The starting design was a nanobody that sat against helices, strands and a loop of a bacterial antibiotic biosynthesis monooxygenase, with CDR3 making most of the contact.

Target sequence: MAHTQQVDLIFRYKVKDGMDDIFQNYLDIVLALVQEKEPYVLEYSIFKQADGSYLQHERYINEDAVVQHLNVTAEGQKYFHLAADILDVMAVGETNAEFWKQFEGPHFVRYSRLHQLQRA

Starting nanobody: EVQLVESGGRLVRTGGSLRLSCAASGFTFSRRSMGWFRQAPGKEREVVAAIDANGGLTWHADFVKGRFTISRDNAKNTVYLQMNSLKPEDTAVYYCAAESYFIFSLKAEDFQYWGQGTQVTVSS

In silico complex, binder last:
């Protein structure tokens, strides 16, 4: 059986004017928690475009790991919610459509895995 | 069968107080930010207050700051709006609305589920 239970969340967002310090609090709290407490988070990468927008790529071993991340990092997530305006959220590789209903919204899109080629 | 059902709207005198409630069902309430919006006749719907899923982050519009307080009880799947020092300009239909956990937005288009509204009328 070759299919992975891995799921990725991809966020595009902008940090609100005047909220850079609040956004940094989010990064300080959450990146430390991911590193120290969350071995089920396989990737946590944040990229910035020249126009000031961000792309954030999170990779999880499975859908349950997404919930664990949200619970563990809840305090840090408050700063993200205050500091950022979400443009898009994509769940990539979803396997349980019922699970993702709890996150549905106008900016949320889901993709099932069709193929994966991954180096060992 | 998502439902948001507002209650508590009525006629009150200027300076009075009123508490609105919104009972939620058919979705995972504890995962969603909630908001109260209002719409007066002939005006655009406007955000009044918002609260994140855990209740730790709240926001109130400047025109109600110090007078209105949003709160939630996740055990009862209910969000509240305590309205004090009411003014005639607070007369409107008040709507409860739900947004995803990933988003804490003040924009109406970012809210997926909406209640039917409850009328608040403040007499002079």
């Amino acid at each position: 059986m070759a299919h992975t239970q891995q799921v990725d969340l991809i966020f595009r967002y902008k940090v609100k004017d005047g909220m850079d310090d609040i956004f940094q609090n989010y990064l300080d709290i959450v990146l430390a928690l991911v590193q120290e407490k969350e071995p089920y988070v396989l990737e946590y990468s944040i990229f910035k475009q020249a126009d000031g927008s961000y792309l954030q790529h999170e990779r999880y071993i499975n859908e349950d790991a997404v919930v664990q991340h949200l619970n563990v990092t809840a305090e840090g997530q408050k700063y993200f919610h205050l500091a950022a305006d979400i443009l898009d959220v994509m769940a990539v590789g979803e396997t349980n459509a019922e699970f993702w209903k709890q996150f549905e919204g106008p900016h949320f899109v889901r993709y099932s895995r069709l193929h994966q080629l991954q180096r060992a | 069968e998502v439902q948001l059902v507002e209650s508590g709207g009525r006629l009150v005198r200027t300076g009075g107080s009123l508490r609105l409630s919104c009972a939620a069902s058919g979705f995972t309430f504890s995962r969603r930010s909630m908001g109260w919006f209002r719409q007066a006749p002939g005006k655009e719907r406007e955000v009044v207050a918002a609260i994140d899923a855990n209740g730790g982050l709240t926001w109130h519009a400047d025109f109600v700051k110090g007078r209105f307080t949003i709160s939630r009880d996740n055990a009862k799947n209910t969000v509240y709006l305590q309205m004090n020092s009411l003014k005639p300009e607070d007369t409107a239909v008040y709507y409860c609305a739900a947004e995803s956990y990933f988003i804490f937005s003040l924009k109406a288009e970012d809210f997926q589920y909406w209640g039917q509204g409850t009328q608040v009328t403040v007499s002079s």

Numbering runs sequentially along each chain, without an antibody scheme. In CDR3, Tyr101, Phe102, Ile103 and Phe104 covered a largely hydrophobic patch, while Asp110 and Gln112 reached the target loop from Glu104 to His107. Arg31 and Arg32 of CDR1 formed hydrogen bonds around target Gln102, and Leu57 of CDR2 rested on target Leu82. All structures and outcomes here came from comparing predicted complexes, and none was measured. Each step mutated the template, meaning the best design so far.

## Step 1: position 54

Phenylalanine in place of Asn54 left predicted binding about the same. This CDR2 asparagine had only grazed target Ala74, whereas the ring lay against Ala74, Gln77, Lys78 and His81. Meanwhile, binder Phe104 lost its contact with target His81, which may have offset the gain. The mutation was not kept.

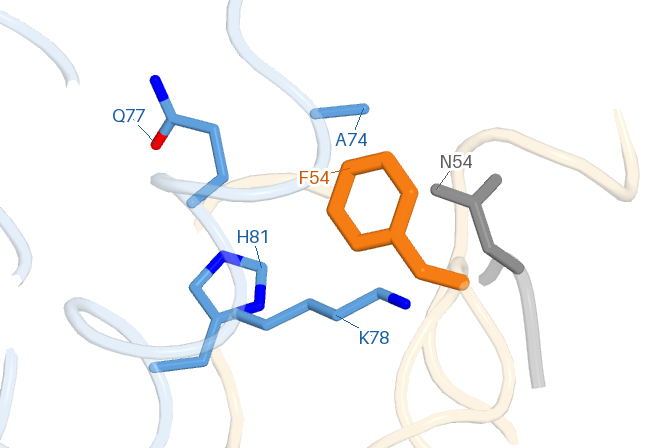
Phenylalanine (orange) in place of Asn54 (gray), with target Ala74, Gln77, Lys78 and His81 in blue. These views use one predicted model apiece and draw its polar contacts as dashes; the text follows the consensus of the predictions, so the two can differ.

## Step 2: position 110

With isoleucine in place of Asp110, the nanobody was predicted to bind more weakly. The CDR3 aspartate had hydrogen-bonded to target His107, and the isoleucine could not be placed reliably. Losing a polar partner for that loop was the likely cost, and the template stayed unchanged.

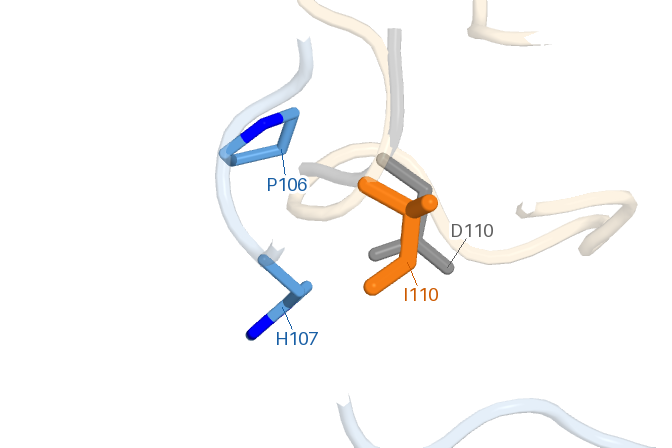
Isoleucine in place of Asp110, beside target Pro106 and His107.

## Step 3: position 102

Asparagine in place of Phe102 gave a design predicted to bind far more weakly. The CDR3 ring had nestled among target Leu9, Phe11, Val89, Phe103 and Phe108, while the variant had no dependable pose. A small, polar amide presumably could not fill that hydrophobic pocket, and Phe102 was retained.

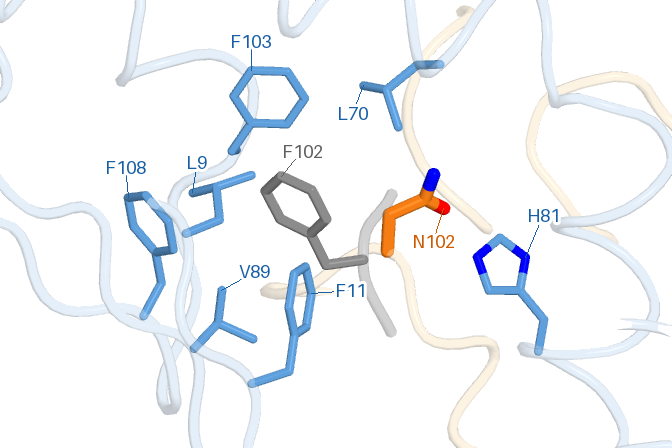
Asparagine in place of Phe102, laid onto the earlier design's pose, with target Leu9, Phe11, Leu70, His81, Val89, Phe103 and Phe108.

## Step 4: positions 54 and 103

Phenylalanine in place of Asn54, together with tyrosine in place of Ile103, was predicted to bind more tightly, and both entered the template. In CDR3, Tyr103 kept the isoleucine's contacts with target Ile86 and His107 and also reached Val89. In CDR2, Phe54 rested on target Ala74. Since Phe54 alone had made little difference, the gain probably came from the larger tyrosine, by itself or in combination with Phe54.

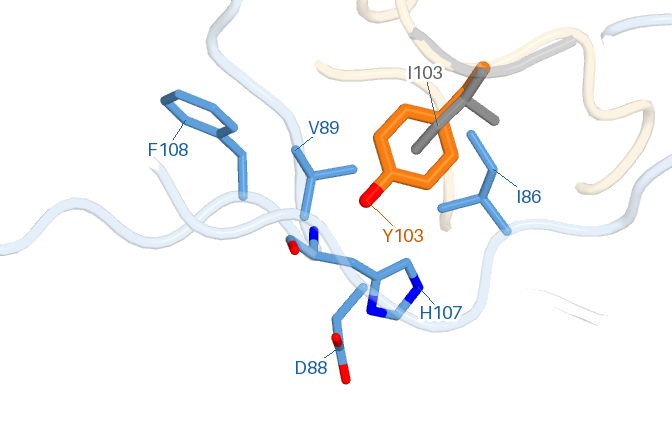
Tyrosine in place of Ile103, with target Ile86, Asp88, Val89, His107 and Phe108.

## Step 5: positions 104 and 113

Two CDR3 mutations, histidine in place of Phe104 and phenylalanine in place of Tyr113, weakened predicted binding and were discarded. His104 scarcely met target His81, against which Phe104 had packed, and Phe113 gave up a slight contact with target Glu104. Binder Arg32 and Ser100 also lost hydrogen bonds to the target backbone. New packing against target Lys78 and Pro106 apparently did not compensate, though neither mutation could be blamed individually.

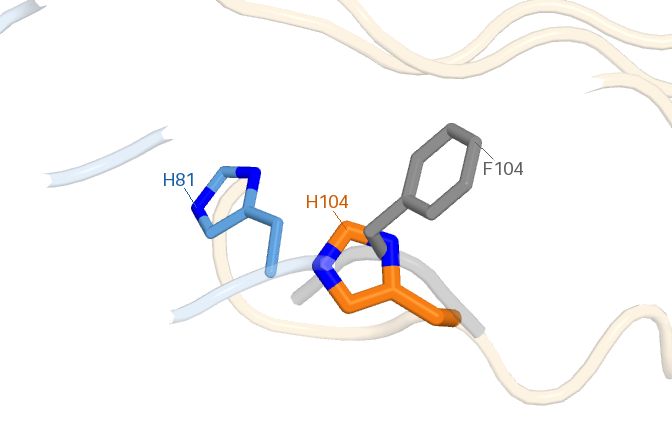
Histidine in place of Phe104, beside target His81.

## Step 6: position 52

The variant with glutamate in place of Asp52 was predicted to bind far more weakly, so the template stood. This CDR2 aspartate had only brushed target Lys78, and no trustworthy pose emerged for the glutamate. The mutation kept the charge and added one methylene, and the contacts did not explain so large a drop.

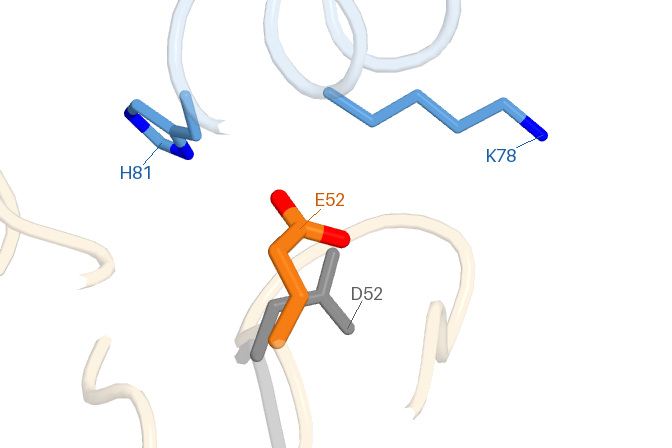
Glutamate in place of Asp52, with target Lys78 and His81.

## Step 7: position 103

Predicted binding became far weaker with glutamine in place of Tyr103. The tyrosine had spanned target Ile86, Val89 and His107, whereas the glutamine's placement was uncertain. Both isoleucine and tyrosine had packed here, suggesting that the site needed more nonpolar surface than a flexible amide offered. Tyr103 stayed.

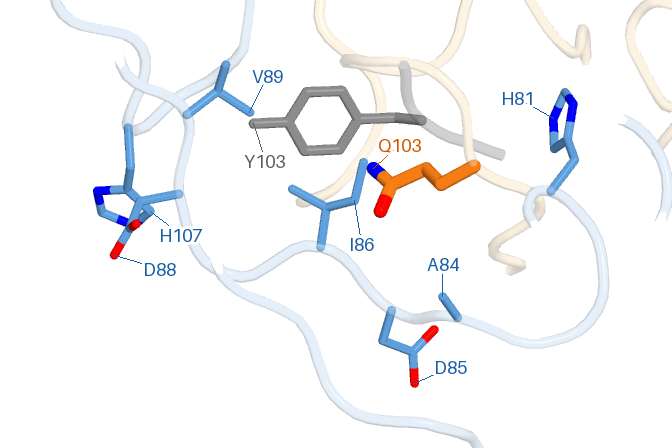
Glutamine in place of Tyr103, with target residues including Ile86, Val89 and His107.

## Step 8: position 33

With asparagine in place of Ser33, the design was predicted to bind more tightly and became the template. The CDR1 serine had made no consistent contact, and the asparagine only just reached target His81. Elsewhere, binder Phe102 gained packing against target Leu70 and Trp100, as did binder Asp110 against target His107. The benefit may therefore have been indirect, through a better seating of CDR3.

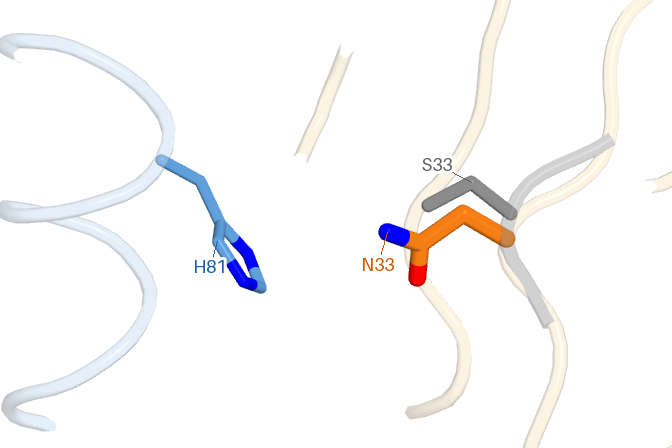
Asparagine in place of Ser33, near target His81.

## Step 9: positions 100 and 110

Arginine in place of Ser100, combined with isoleucine in place of Asp110, was predicted to bind far more weakly, and neither was kept. Within CDR3, Ser100 had hydrogen-bonded to the backbone of target Phe103, and Asp110 to target His107. Neither replacement could be positioned with confidence. Isoleucine had already been unfavorable alone, and the bulky arginine may have added crowding, but it was not tested separately.

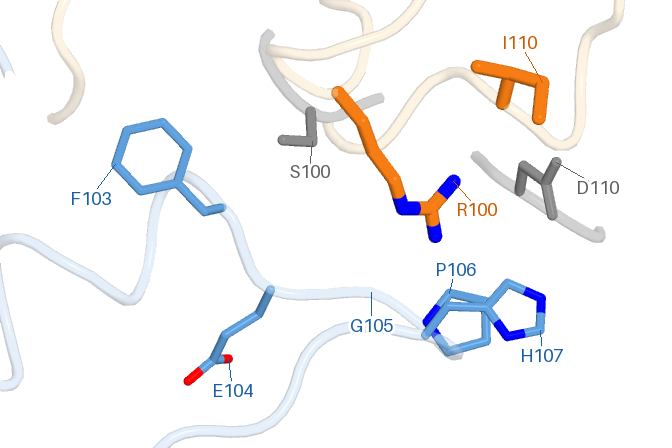
Arginine in place of Ser100 and isoleucine in place of Asp110, along target Phe103 to His107.

## Step 10: positions 28 and 57

A design carrying alanine in place of Thr28 and phenylalanine in place of Leu57 was predicted to bind more weakly. Position 28 in CDR1 still skimmed target Gln102, and position 57 in CDR2 still leaned on target Leu82. These unchanged contacts gave no explanation, and the pair was dropped.

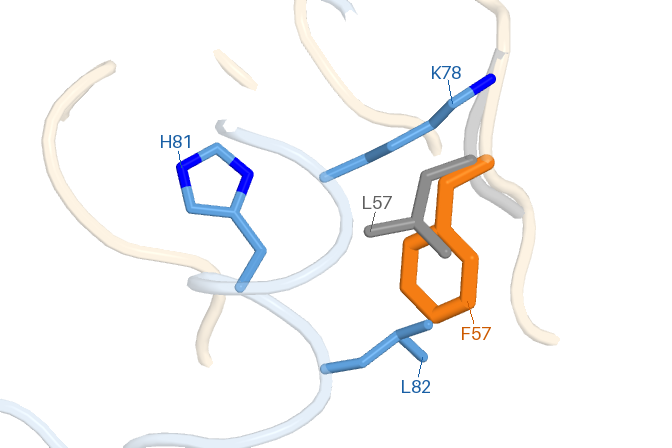
Phenylalanine in place of Leu57, with target Lys78, His81 and Leu82.

## Step 11: position 110

Glutamine in place of Asp110 tightened predicted binding and was carried forward. Where the aspartate had engaged target His107, the glutamine lay against target Pro106 and hydrogen-bonded to its backbone. Binder Tyr103 traded packing on target His107 for a bond to that residue's backbone, and binder Phe102 lost touch with target Leu70. Glutamine, longer than aspartate and able to donate hydrogen bonds, plausibly suited this loop in a way isoleucine could not.

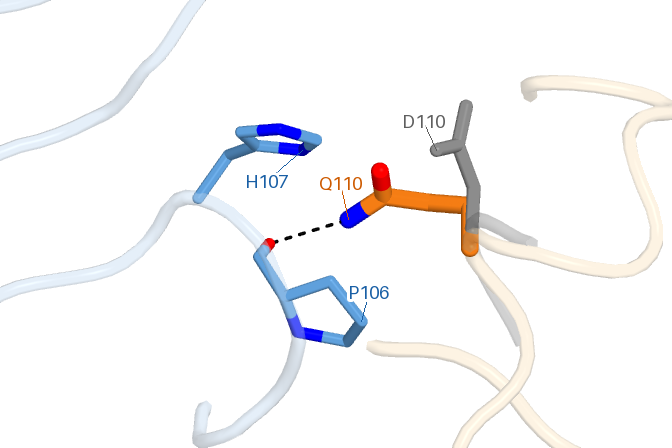
Glutamine in place of Asp110, beside target Pro106 and His107.

## Step 12: position 104

With serine in place of Phe104, the nanobody was predicted to bind far more weakly, and the template kept its phenylalanine. Ring packing against target His81 gave way to a hydrogen bond with its backbone. Binder Arg31 and Ser100 also lost interactions with target Phe103, and binder Arg32 its bond to target Lys101. The hydrophobic ring seemed to steady the wider interface, consistent with the similar losses in the earlier His104 variant.

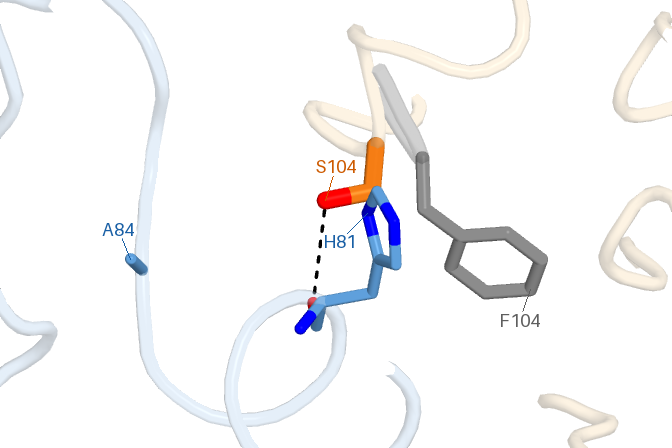
Serine in place of Phe104, with target His81 and Ala84.

## Step 13: position 113

Phenylalanine in place of Tyr113 was predicted to bind about as tightly as the template and was not adopted. Removing the hydroxyl cost a hydrogen bond to target Glu104, which apparently contributed little. This pointed toward His104 as the main problem in step 5, although the template had changed since then.

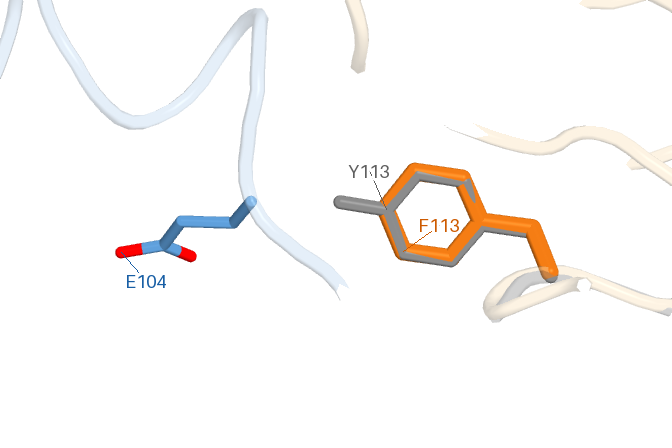
Phenylalanine in place of Tyr113, near target Glu104.

## Step 14: positions 32 and 113

Tyrosine in place of Arg32 and tryptophan in place of Tyr113 together made predicted binding far weaker, leaving the template as it was. In CDR1, Tyr32 kept backbone bonds to target Lys101 and Gln102 but not Glu104. Trp113 also let go of target Glu104 and only grazed Lys101. Binder Phe102, Tyr103 and Gln110 lost interactions with target Phe108, His107 and Pro106, respectively. The new rings may have unseated CDR3, though their effects could not be separated.

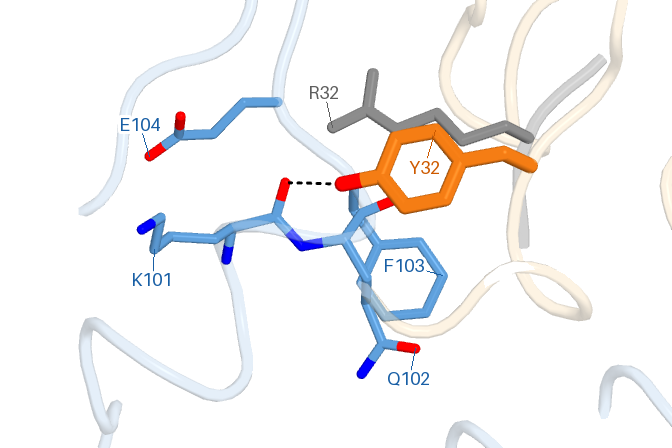
Tyrosine in place of Arg32, with target Lys101, Gln102, Phe103 and Glu104.

## Step 15: position 52

Glutamate in place of Asp52 was predicted to bind more tightly this time, and it joined the template. Where aspartate had hardly reached target Lys78, the longer side chain packed against Lys78 and His81 and hydrogen-bonded to the histidine. The backbone of binder Gly55 gained a bond to target Lys78, binder Phe54 shifted from target Ala74 to Leu70, and binder Arg31 from target Phe103 to Val67. The template differed from that of step 6 only by Asn33 and Gln110, so one or both presumably made the extra reach useful.

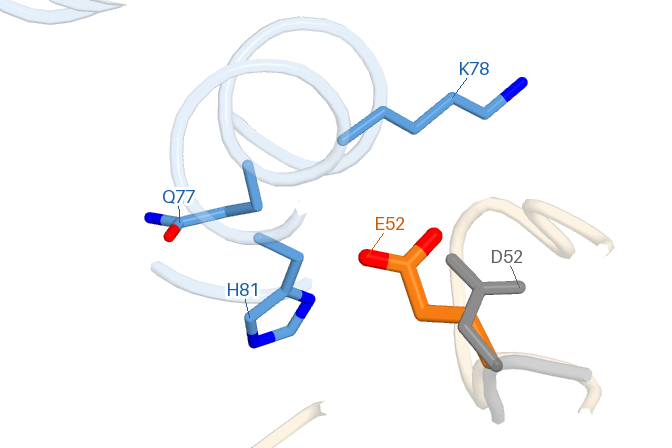
Glutamate in place of Asp52, with target Gln77, Lys78 and His81.

## The final design and what the target favored

The best design came from step 15 and carried Asn33, Glu52, Phe54, Tyr103 and Gln110. It had a confidently modelled interface and was predicted to bind far more tightly than the start.

Final nanobody: EVQLVESGGRLVRTGGSLRLSCAASGFTFSRRNMGWFRQAPGKEREVVAAIEAFGGLTWHADFVKGRFTISRDNAKNTVYLQMNSLKPEDTAVYYCAAESYFYFSLKAEQFQYWGQGTQVTVSS

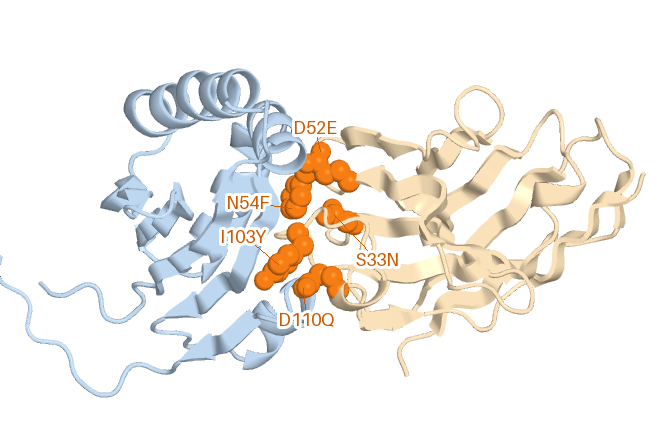
The whole final complex, with the target pale blue, the binder pale orange and the side chains that differ from the start as orange spheres.

The predictions favored an aromatic CDR3 core: Phe102 in the target's hydrophobic pocket, Tyr103 across target Ile86 and Val89, and Tyr101 and Phe104 against target His81. Around that core they favored polar side chains bonding to the target backbone, namely Arg32, Ser100 and Gln110. Near target Lys78 and His81, they preferred Asn33 and Glu52, the glutamate only once Asn33 and Gln110 were present. Phe54 showed no benefit alone, and the hydroxyl of Tyr113 appeared dispensable.

On the binder, the predictions argued against trading the rings at 102 to 104 for small or flexible polar side chains, even for a new hydrogen bond, and against isoleucine at 110. Bulky replacements at 32, 57, 100 and 113 also fared poorly, though these were tested only as parts of pairs.